Client: My target is a DUF3247 family protein from Pseudoxanthomonas, possibly just one domain of it: MNELPERIVESQEEIARLEALCRVLDDQAQVRLRLADGSYVDGVVAVRPSMQTFRLDGREGTNALLRLEPLSGTTPPRYLWLDGVAEVIRLGTA

The starting binder is a nanobody, numbered sequentially along its chain: DVQLVESGGGLVQPGGSLRLSCAASGRTSDILSSGWFRQAPGKAREFVVAISVLGTREDAVSLEGRFTISRDNAKNTVYLQINSLRPEDTAVYYCASAFSVSRDKLSDLDRYDYWGQGTLVTVSS

Folding the sequences together gives this model.
């Protein structure tokens, strides 16, 4: 898996948004995510994502990597950077 | 499911202030957005103000900042502070909750999954 993001966030406002996303994406939450390109992905949050510091092109900033397990156990997990998440919908727990 | 119960409505004089409460119970950990709407007699339900767990806030521009939303996460309660009350503020005020949050507008009624029964605010001279 690629552990380096294409983008990092540096402003306090965007950092606070990522922190809040990490709290929203609890362990085992079932979610639907709308991505920046308008597409949707459904899954289960494997582990609550955490903020990490990265250095890109001489700049330092943050992002968070999300591992999303499939709602059914048949497809491989997806890895998504949280800066690219535009909407979170909680699907419930049933 | 989520149950929302508004309280704090009543009769007030123009220029007065009022604080409405919205207590949530049930699946409150799934609530990501909260908002207040209102409906005056003979009119469509309109957006007042909303807030999300991402810290975003949206206010209806026409209300000129007289309406302030706040949240007490420990009590699962959302508040609406209404200042400088005017007769046109007379309406039933509804609390709404959504299991979604986005960078987009919070004012769309279709985003809200659960609604309270409403609390009446009457502003009269």
């Amino acid at each position: 898996m690629n552990e380096l993001p294409e983008r990092i966030v540096e402003s306090q406002e965007e950092i606070a948004r990522l922190e809040a996303l990490c709290r929203v994406l609890d362990d085992q939450a079932q979610v639907r995510l709308r991505l920046a390109d308008g597409s949707y992905v459904d899954g289960v949050v494997a582990v609550r994502p955490s903020m990490q510091t990265f250095r890109l092109d001489g700049r330092e900033g943050t992002n968070a990597l999300l591992r999303l397990e499939p709602l059914s156990g048949t497809t491989p997990p997806r890895y998504l950077w949280l800066d690219g998440v535009a909407e979170v919908i909680r699907l419930g727990t049933a | 499911d989520v149950q929302l119960v508004e309280s704090g409505g009543g009769l007030v004089q123009p220029g007065g202030s009022l604080r409405l409460s919205c207590a949530a119970s049930g699946r409150t950990s799934d609530i990501l957005s909260s908002g207040w709407f209102r409906q005056a007699p003979g009119k469509a339900r309109e957006f007042v103000v909303a807030i999300s767990v991402l810290g975003t806030r949206e206010d209806a521009v026409s209300l000129e900042g007289r309406f302030t939303i706040s949240r007490d996460n420990a009590k699962n309660t959302v508040y609406l502070q209404i200042n400088s009350l005017r007769p046109e503020d007379t309406a039933v005020y509804y609390c709404a909750s959504a299991f979604s949050v986005s960078r987009d507008k919070l004012s769309d009624l279709d985003r809200y999954d659960y609604w309270g029964q409403g609390t009446l605010v009457t502003v009269s001279s």

What does the site look like?

Consultant: It spans a helical face, including the target's R17, A20, L21 and V24, and neighbouring strands carrying R34 and A86 to R90. Every structure I describe, and every gain, loss or tie, is a computational estimate rather than a measurement. Each candidate is compared with the best design so far, the reference.

Client: Do S29G and L32V in CDR1, with R103H in CDR3, make the binder stick better?

Consultant: No, predicted binding is far worse, with no reliable pose. In the reference, binder S29 grazes target R90, and L32 rests against the target's V24, V88 and R90. Binder R103 lies along target R17 and makes a backbone hydrogen bond with A86. Shorter side chains may lose that packing, but the three effects cannot be separated.

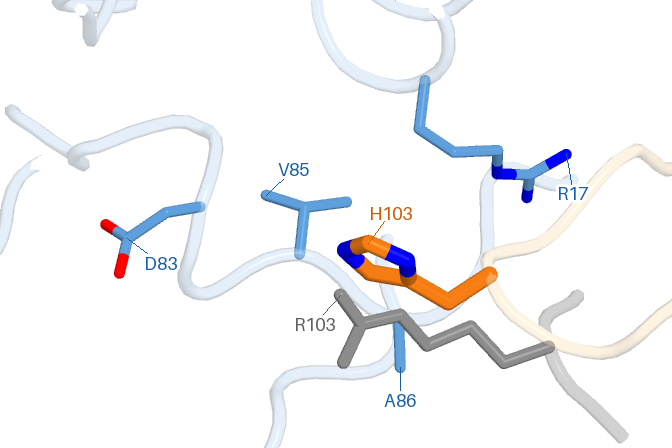
R103H near target R17, D83 and A86, with the old side chain gray, the new one orange and target residues blue. Here and below, any dashes link polar atoms that lie close in one sampled model; the discussion ignores those that don't recur across predictions.

Client: If the reference acquires L54V and T56E in CDR2, which way does binding move?

Consultant: Upward, most likely. Binder V54 keeps contact with target A20 but loses L21, while E56 brushes target R17, where threonine had no steady partner. Binder R27 also gains a hydrogen bond to the backbone of target L91. An acid near arginine plausibly helps, though neither replacement is isolated. Both carry forward.

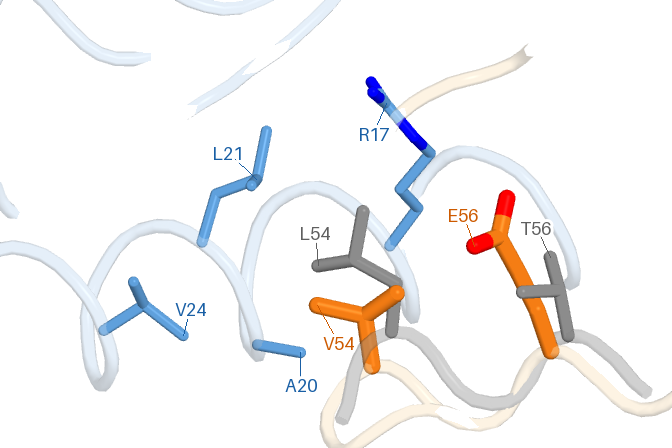
L54V and T56E beside target R17, A20, L21 and V24.

Client: Tell me whether D30Y, L32M and F99M leave binding better or worse.

Consultant: Much worse, by prediction, and no convincing complex forms. Tyrosine cannot keep binder D30's salt bridge with target R90. The candidate also alters L32, which touches the target's V24 and R90, and CDR3's F99, whose backbone bonds to R90. Disturbing three contacts around one arginine may be too much.

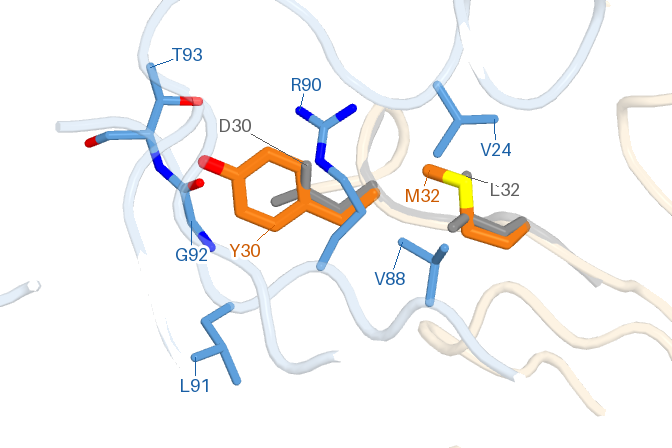
D30Y and L32M near target V24, V88 and R90, overlaid on the reference pose.

Client: Does L32Y with E56K improve binding?

Consultant: No, modelled binding falls sharply, and the placement becomes uncertain. Tyrosine may be too bulky for leucine's spot against target V24 and R90, and lysine puts a positive charge near target R17. Either could be responsible.

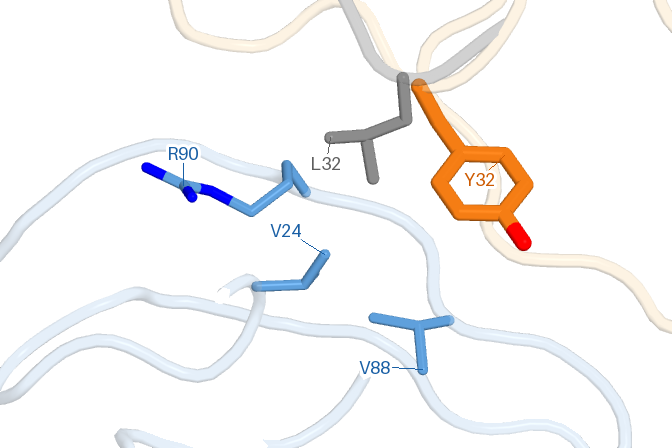
L32Y by target V24, V88 and R90, superimposed on the reference pose.

Client: Suppose the reference takes V101W in CDR3. Where does binding go?

Consultant: Probably nowhere; the prediction stays flat. The backbone hydrogen bond to target V88 survives, and tryptophan adds packing on the target's R17, L21 and A86 to V88. Binder E56 gains a salt bridge with R17, among other shifts, while binder R103 stops packing on that arginine. Extra contact need not mean extra affinity, and valine stays.

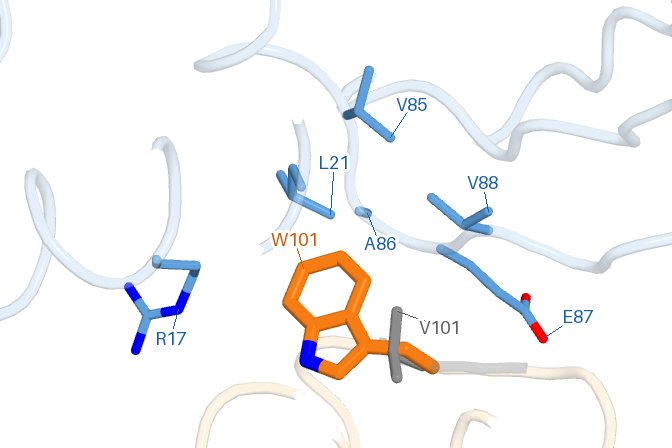
V101W among target R17, L21, A86, E87 and V88.

Client: Are E56T, F99H and D110S better or worse than the reference?

Consultant: Far worse, as computed. Binder position 56 loses its light touch on target R17, H99 keeps the backbone bond to target R90, and position 110 has no steady contact either way. Binder R27 and D30 lose contacts with the target's L91 and R90, although S102 and R111 gain polar ones with its R34 and E87. Removing two acids near an arginine-rich site may contribute.

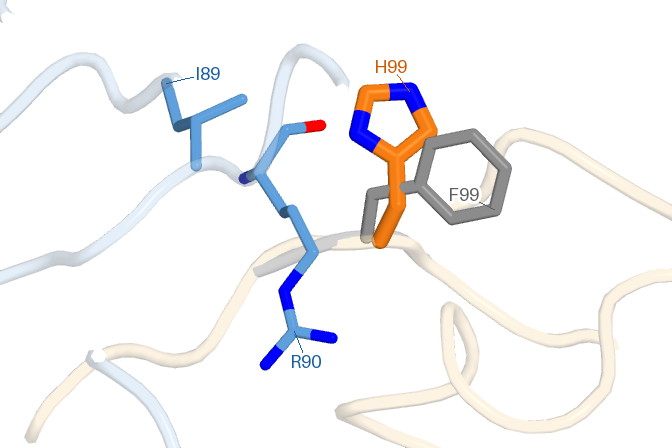
F99H next to target I89 and R90.

Client: Do F99L and L109E, both in CDR3, help the binder stick?

Consultant: Yes, predicted binding improves. Binder L99 retains the backbone bond to target R90, and position 109 remains without a steady partner. The changes appear elsewhere: binder E56 forms a salt bridge with target R17, and V54 now meets R17 and L21, while binder R27 and D30 lose contacts. The benefit may be indirect, and both replacements enter the reference.

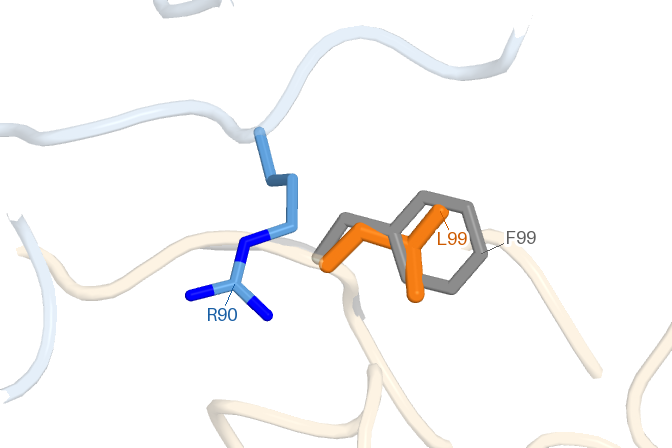
F99L alongside target R90.

Client: With E56I, S100Y and D104S, which direction does binding take?

Consultant: Steeply downward, most likely, with no dependable pose. Binder E56 and D104 form salt bridges with the target's R17 and R34 respectively, and neither new residue can do so. Tyrosine may also crowd target I89, where the small S100 fits.

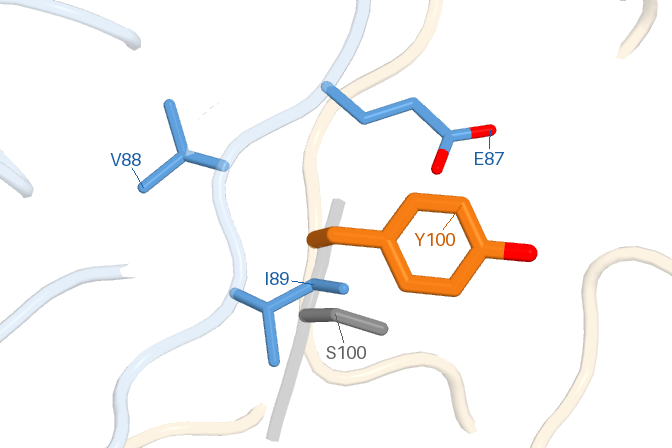
S100Y near target E87, V88 and I89.

Client: Tell me how L99G alone compares.

Consultant: Better, in the model, so it carries forward. Binder position 99 bonds to target R90 through its backbone both before and after, so a large side chain is evidently unnecessary there. The contacts do not explain the gain itself.

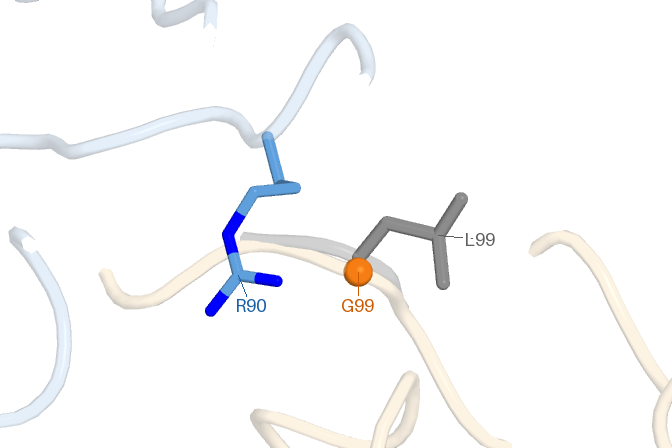
L99G beside target R90.

Client: Does E56P with S100T strengthen binding?

Consultant: No, it is predicted to weaken greatly, leaving the pose unresolved. Proline removes the salt bridge to target R17 and restricts the backbone of CDR2. Threonine adds a branch where serine meets target I89. Their shares of the loss are unknown.

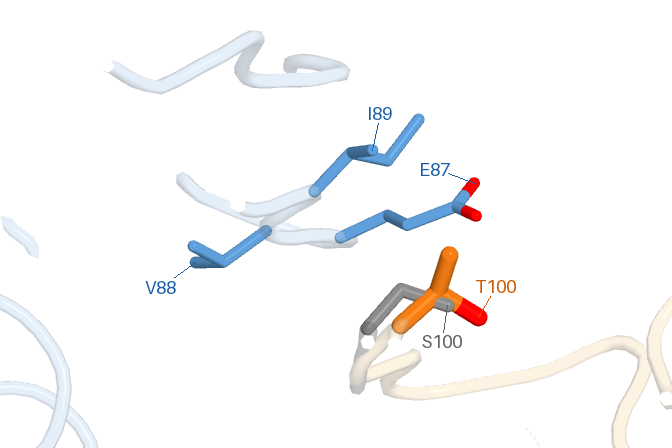
S100T by target E87, V88 and I89.

Client: If the reference gains S102R, where does binding head?

Consultant: Far downward, most likely, and no trustworthy pose emerges. Binder S102 hydrogen-bonds to target R34 and sits against E87. Arginine might seem a partner for that glutamate, but it probably brings too much bulk and positive charge next to R34.

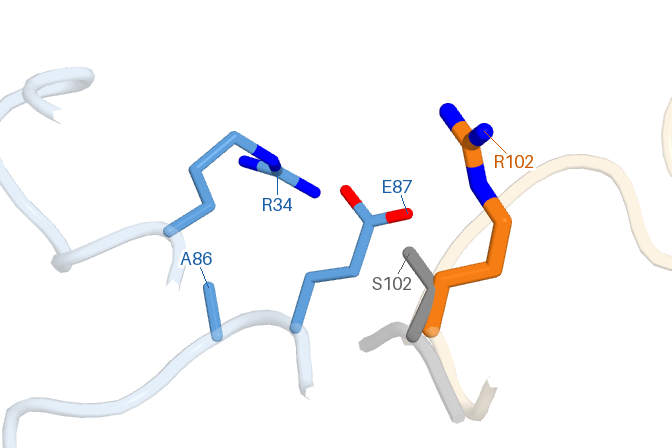
S102R near target R34, A86 and E87.

Client: Is L32Q better or worse?

Consultant: Much worse, by prediction. Binder L32 lies against target R90, whereas glutamine loses that contact and only skims V24. Arginine's stem is hydrocarbon, so a nonpolar neighbour probably suits it better than an amide.

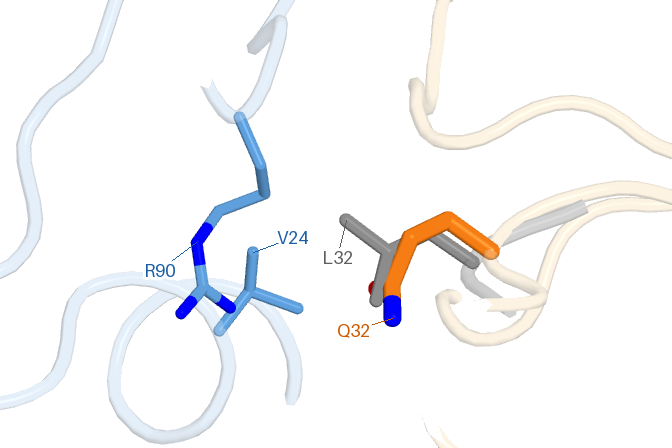
L32Q with target V24 and R90.

Client: Do V54Y and S100M make the binder hold on better?

Consultant: No, computed binding drops a long way. Binder V54 touches the target's R17, A20 and L21, but tyrosine reaches only A20. M100 still meets target I89, while binder R103 loses its packing on A86. The larger side chains may hinder close seating.

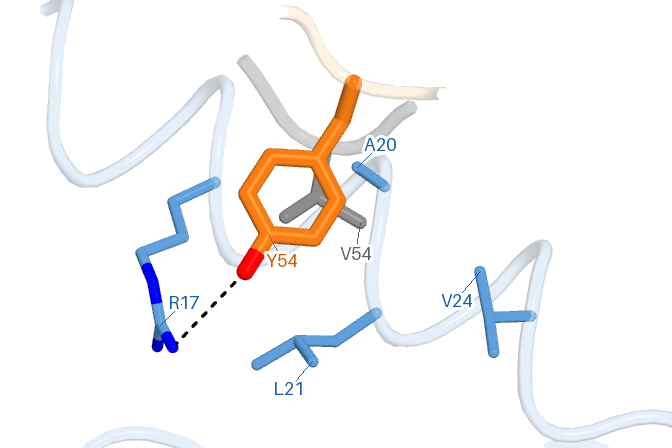
V54Y facing target R17, A20, L21 and V24.

Client: Imagine adding L32P, V54T and S102R. Which way does binding go?

Consultant: Sharply downward, most likely, without a credible pose. Proline replaces the leucine on target R90, threonine puts a hydroxyl by target A20 and L21, and arginine displaces the serine bonded to target R34. S102R is already predicted to be very harmful alone, so this says little about the other two.

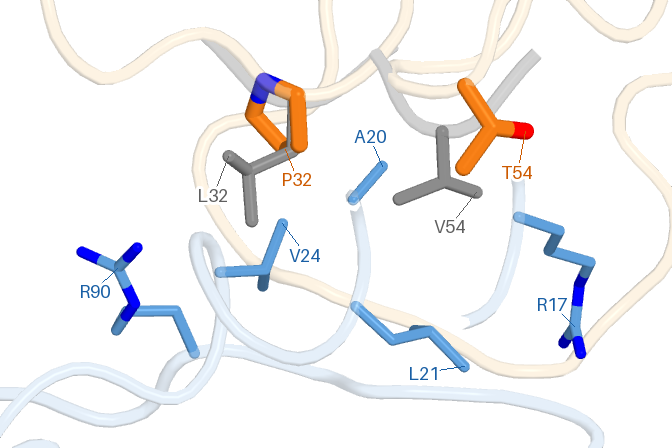
V54T and L32P near target A20, L21, V24 and R90, placed on the reference pose.

Client: Tell me whether E56A, V101F and D104Q come out ahead or behind.

Consultant: Far behind in predicted binding, with no settled arrangement. The acids that pair with the target's R17 and R34 both disappear, and a ring replaces the valine against target V88. Since tryptophan is tolerated at 101 in an earlier reference, I suspect the lost salt bridges more.

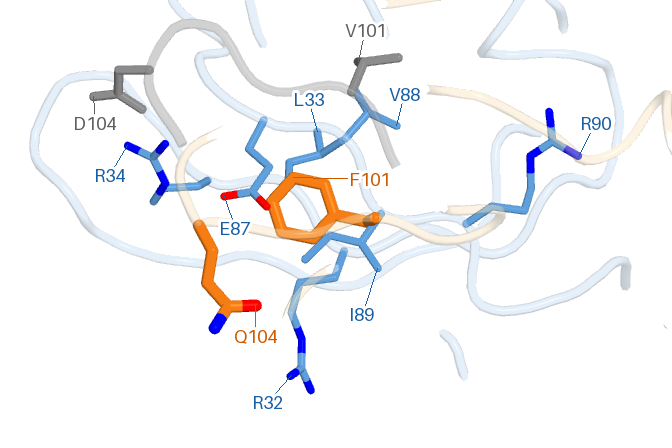
V101F and D104Q near target R34 and E87 to R90, laid over the reference pose.

Client: Do the binder replacements S34T, V54A and G99Q improve binding?

Consultant: Yes, the prediction improves, and all three carry forward. Binder position 34, in CDR1, has no steady target contact before or after. A54 gives up valine's packing and just grazes target R17 and A20, while Q99 keeps the backbone bond to R90. Binder K105 and R111 gain packing on the target's E87 and I89 respectively. CDR3 may seat better, but no single replacement can take the credit.

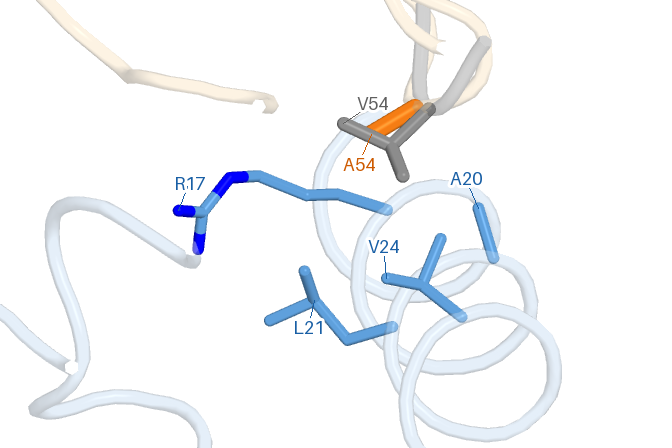
V54A opposite target R17, A20, L21 and V24.

Client: If this reference acquires L32Q, how does binding move?

Consultant: Strongly downward, most likely, and this time no clear pose remains. Here binder L32 contacts both V24 and R90 of the target. The same result in two backgrounds supports a need for nonpolar packing there.

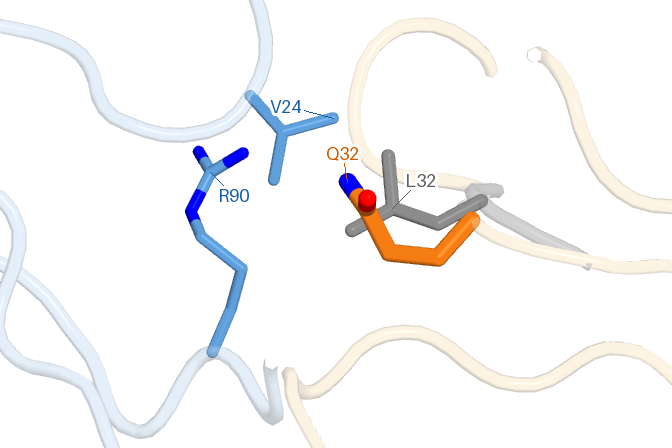
L32Q near target V24 and R90, set onto the reference pose.

Client: Are V101Y and R103D better or worse?

Consultant: Far worse, as modelled. Binder Y101 keeps the backbone bond to target V88 but packs toward A20, L21 and V24 instead. D103 pairs with target R17, yet loses arginine's salt bridge to E14 and its packing and backbone bond at A86. Binder D30 regains its bridge to target R90, but E56 loses its bridge to R17, and S102 and K105 lose contacts with target R34. Relieving one like-charge pairing apparently does not repay the wider disruption.

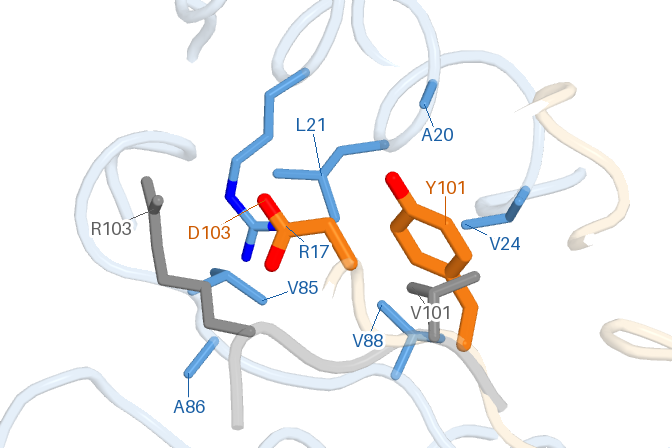
V101Y and R103D among target R17, A20, L21, V24, A86 and V88.

Client: Which design is best overall?

Consultant: The one carrying S34T, L54A, T56E, F99Q and L109E relative to the start. It is predicted to bind far better, with a confidently modelled interface: DVQLVESGGGLVQPGGSLRLSCAASGRTSDILSTGWFRQAPGKAREFVVAISVAGEREDAVSLEGRFTISRDNAKNTVYLQINSLRPEDTAVYYCASAQSVSRDKLSDEDRYDYWGQGTLVTVSS

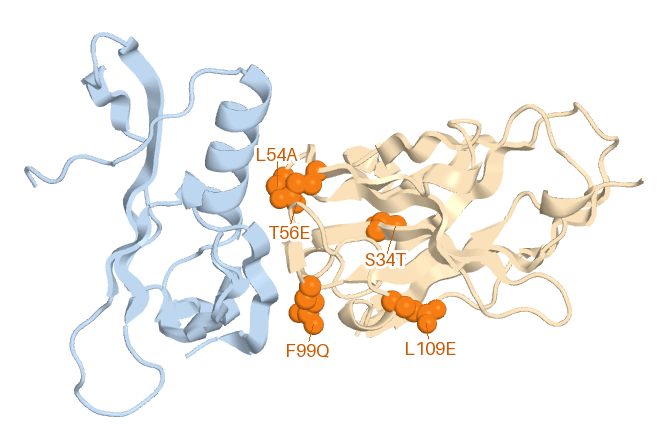
The final complex, with the target pale blue, the binder pale orange and side chains that differ from the start as orange spheres.

Client: So what does this target want from a binder?

Consultant: The predictions favor a CDR3 lying along the target's strand, with backbone hydrogen bonds from binder 99, 101 and 103 to R90, V88 and A86. Position 99 accepts glycine or glutamine, and tryptophan at 101 offers no advantage over valine.

Around that strand, they favor binder L32 against target V24 and R90, and acids at binder 56 and 104 for target R17 and R34. They also favor a small residue at 54, serines at 100 and 102, and R103 reaching target E14. Binder K105 and R111 add contacts around target E87 and I89.

The clearest things to avoid are glutamine at 32 and arginine at 102. Losing the two acids, replacing R103, or adding bulk at 54 or 100 also looks unfavorable, though that evidence comes only from combined replacements.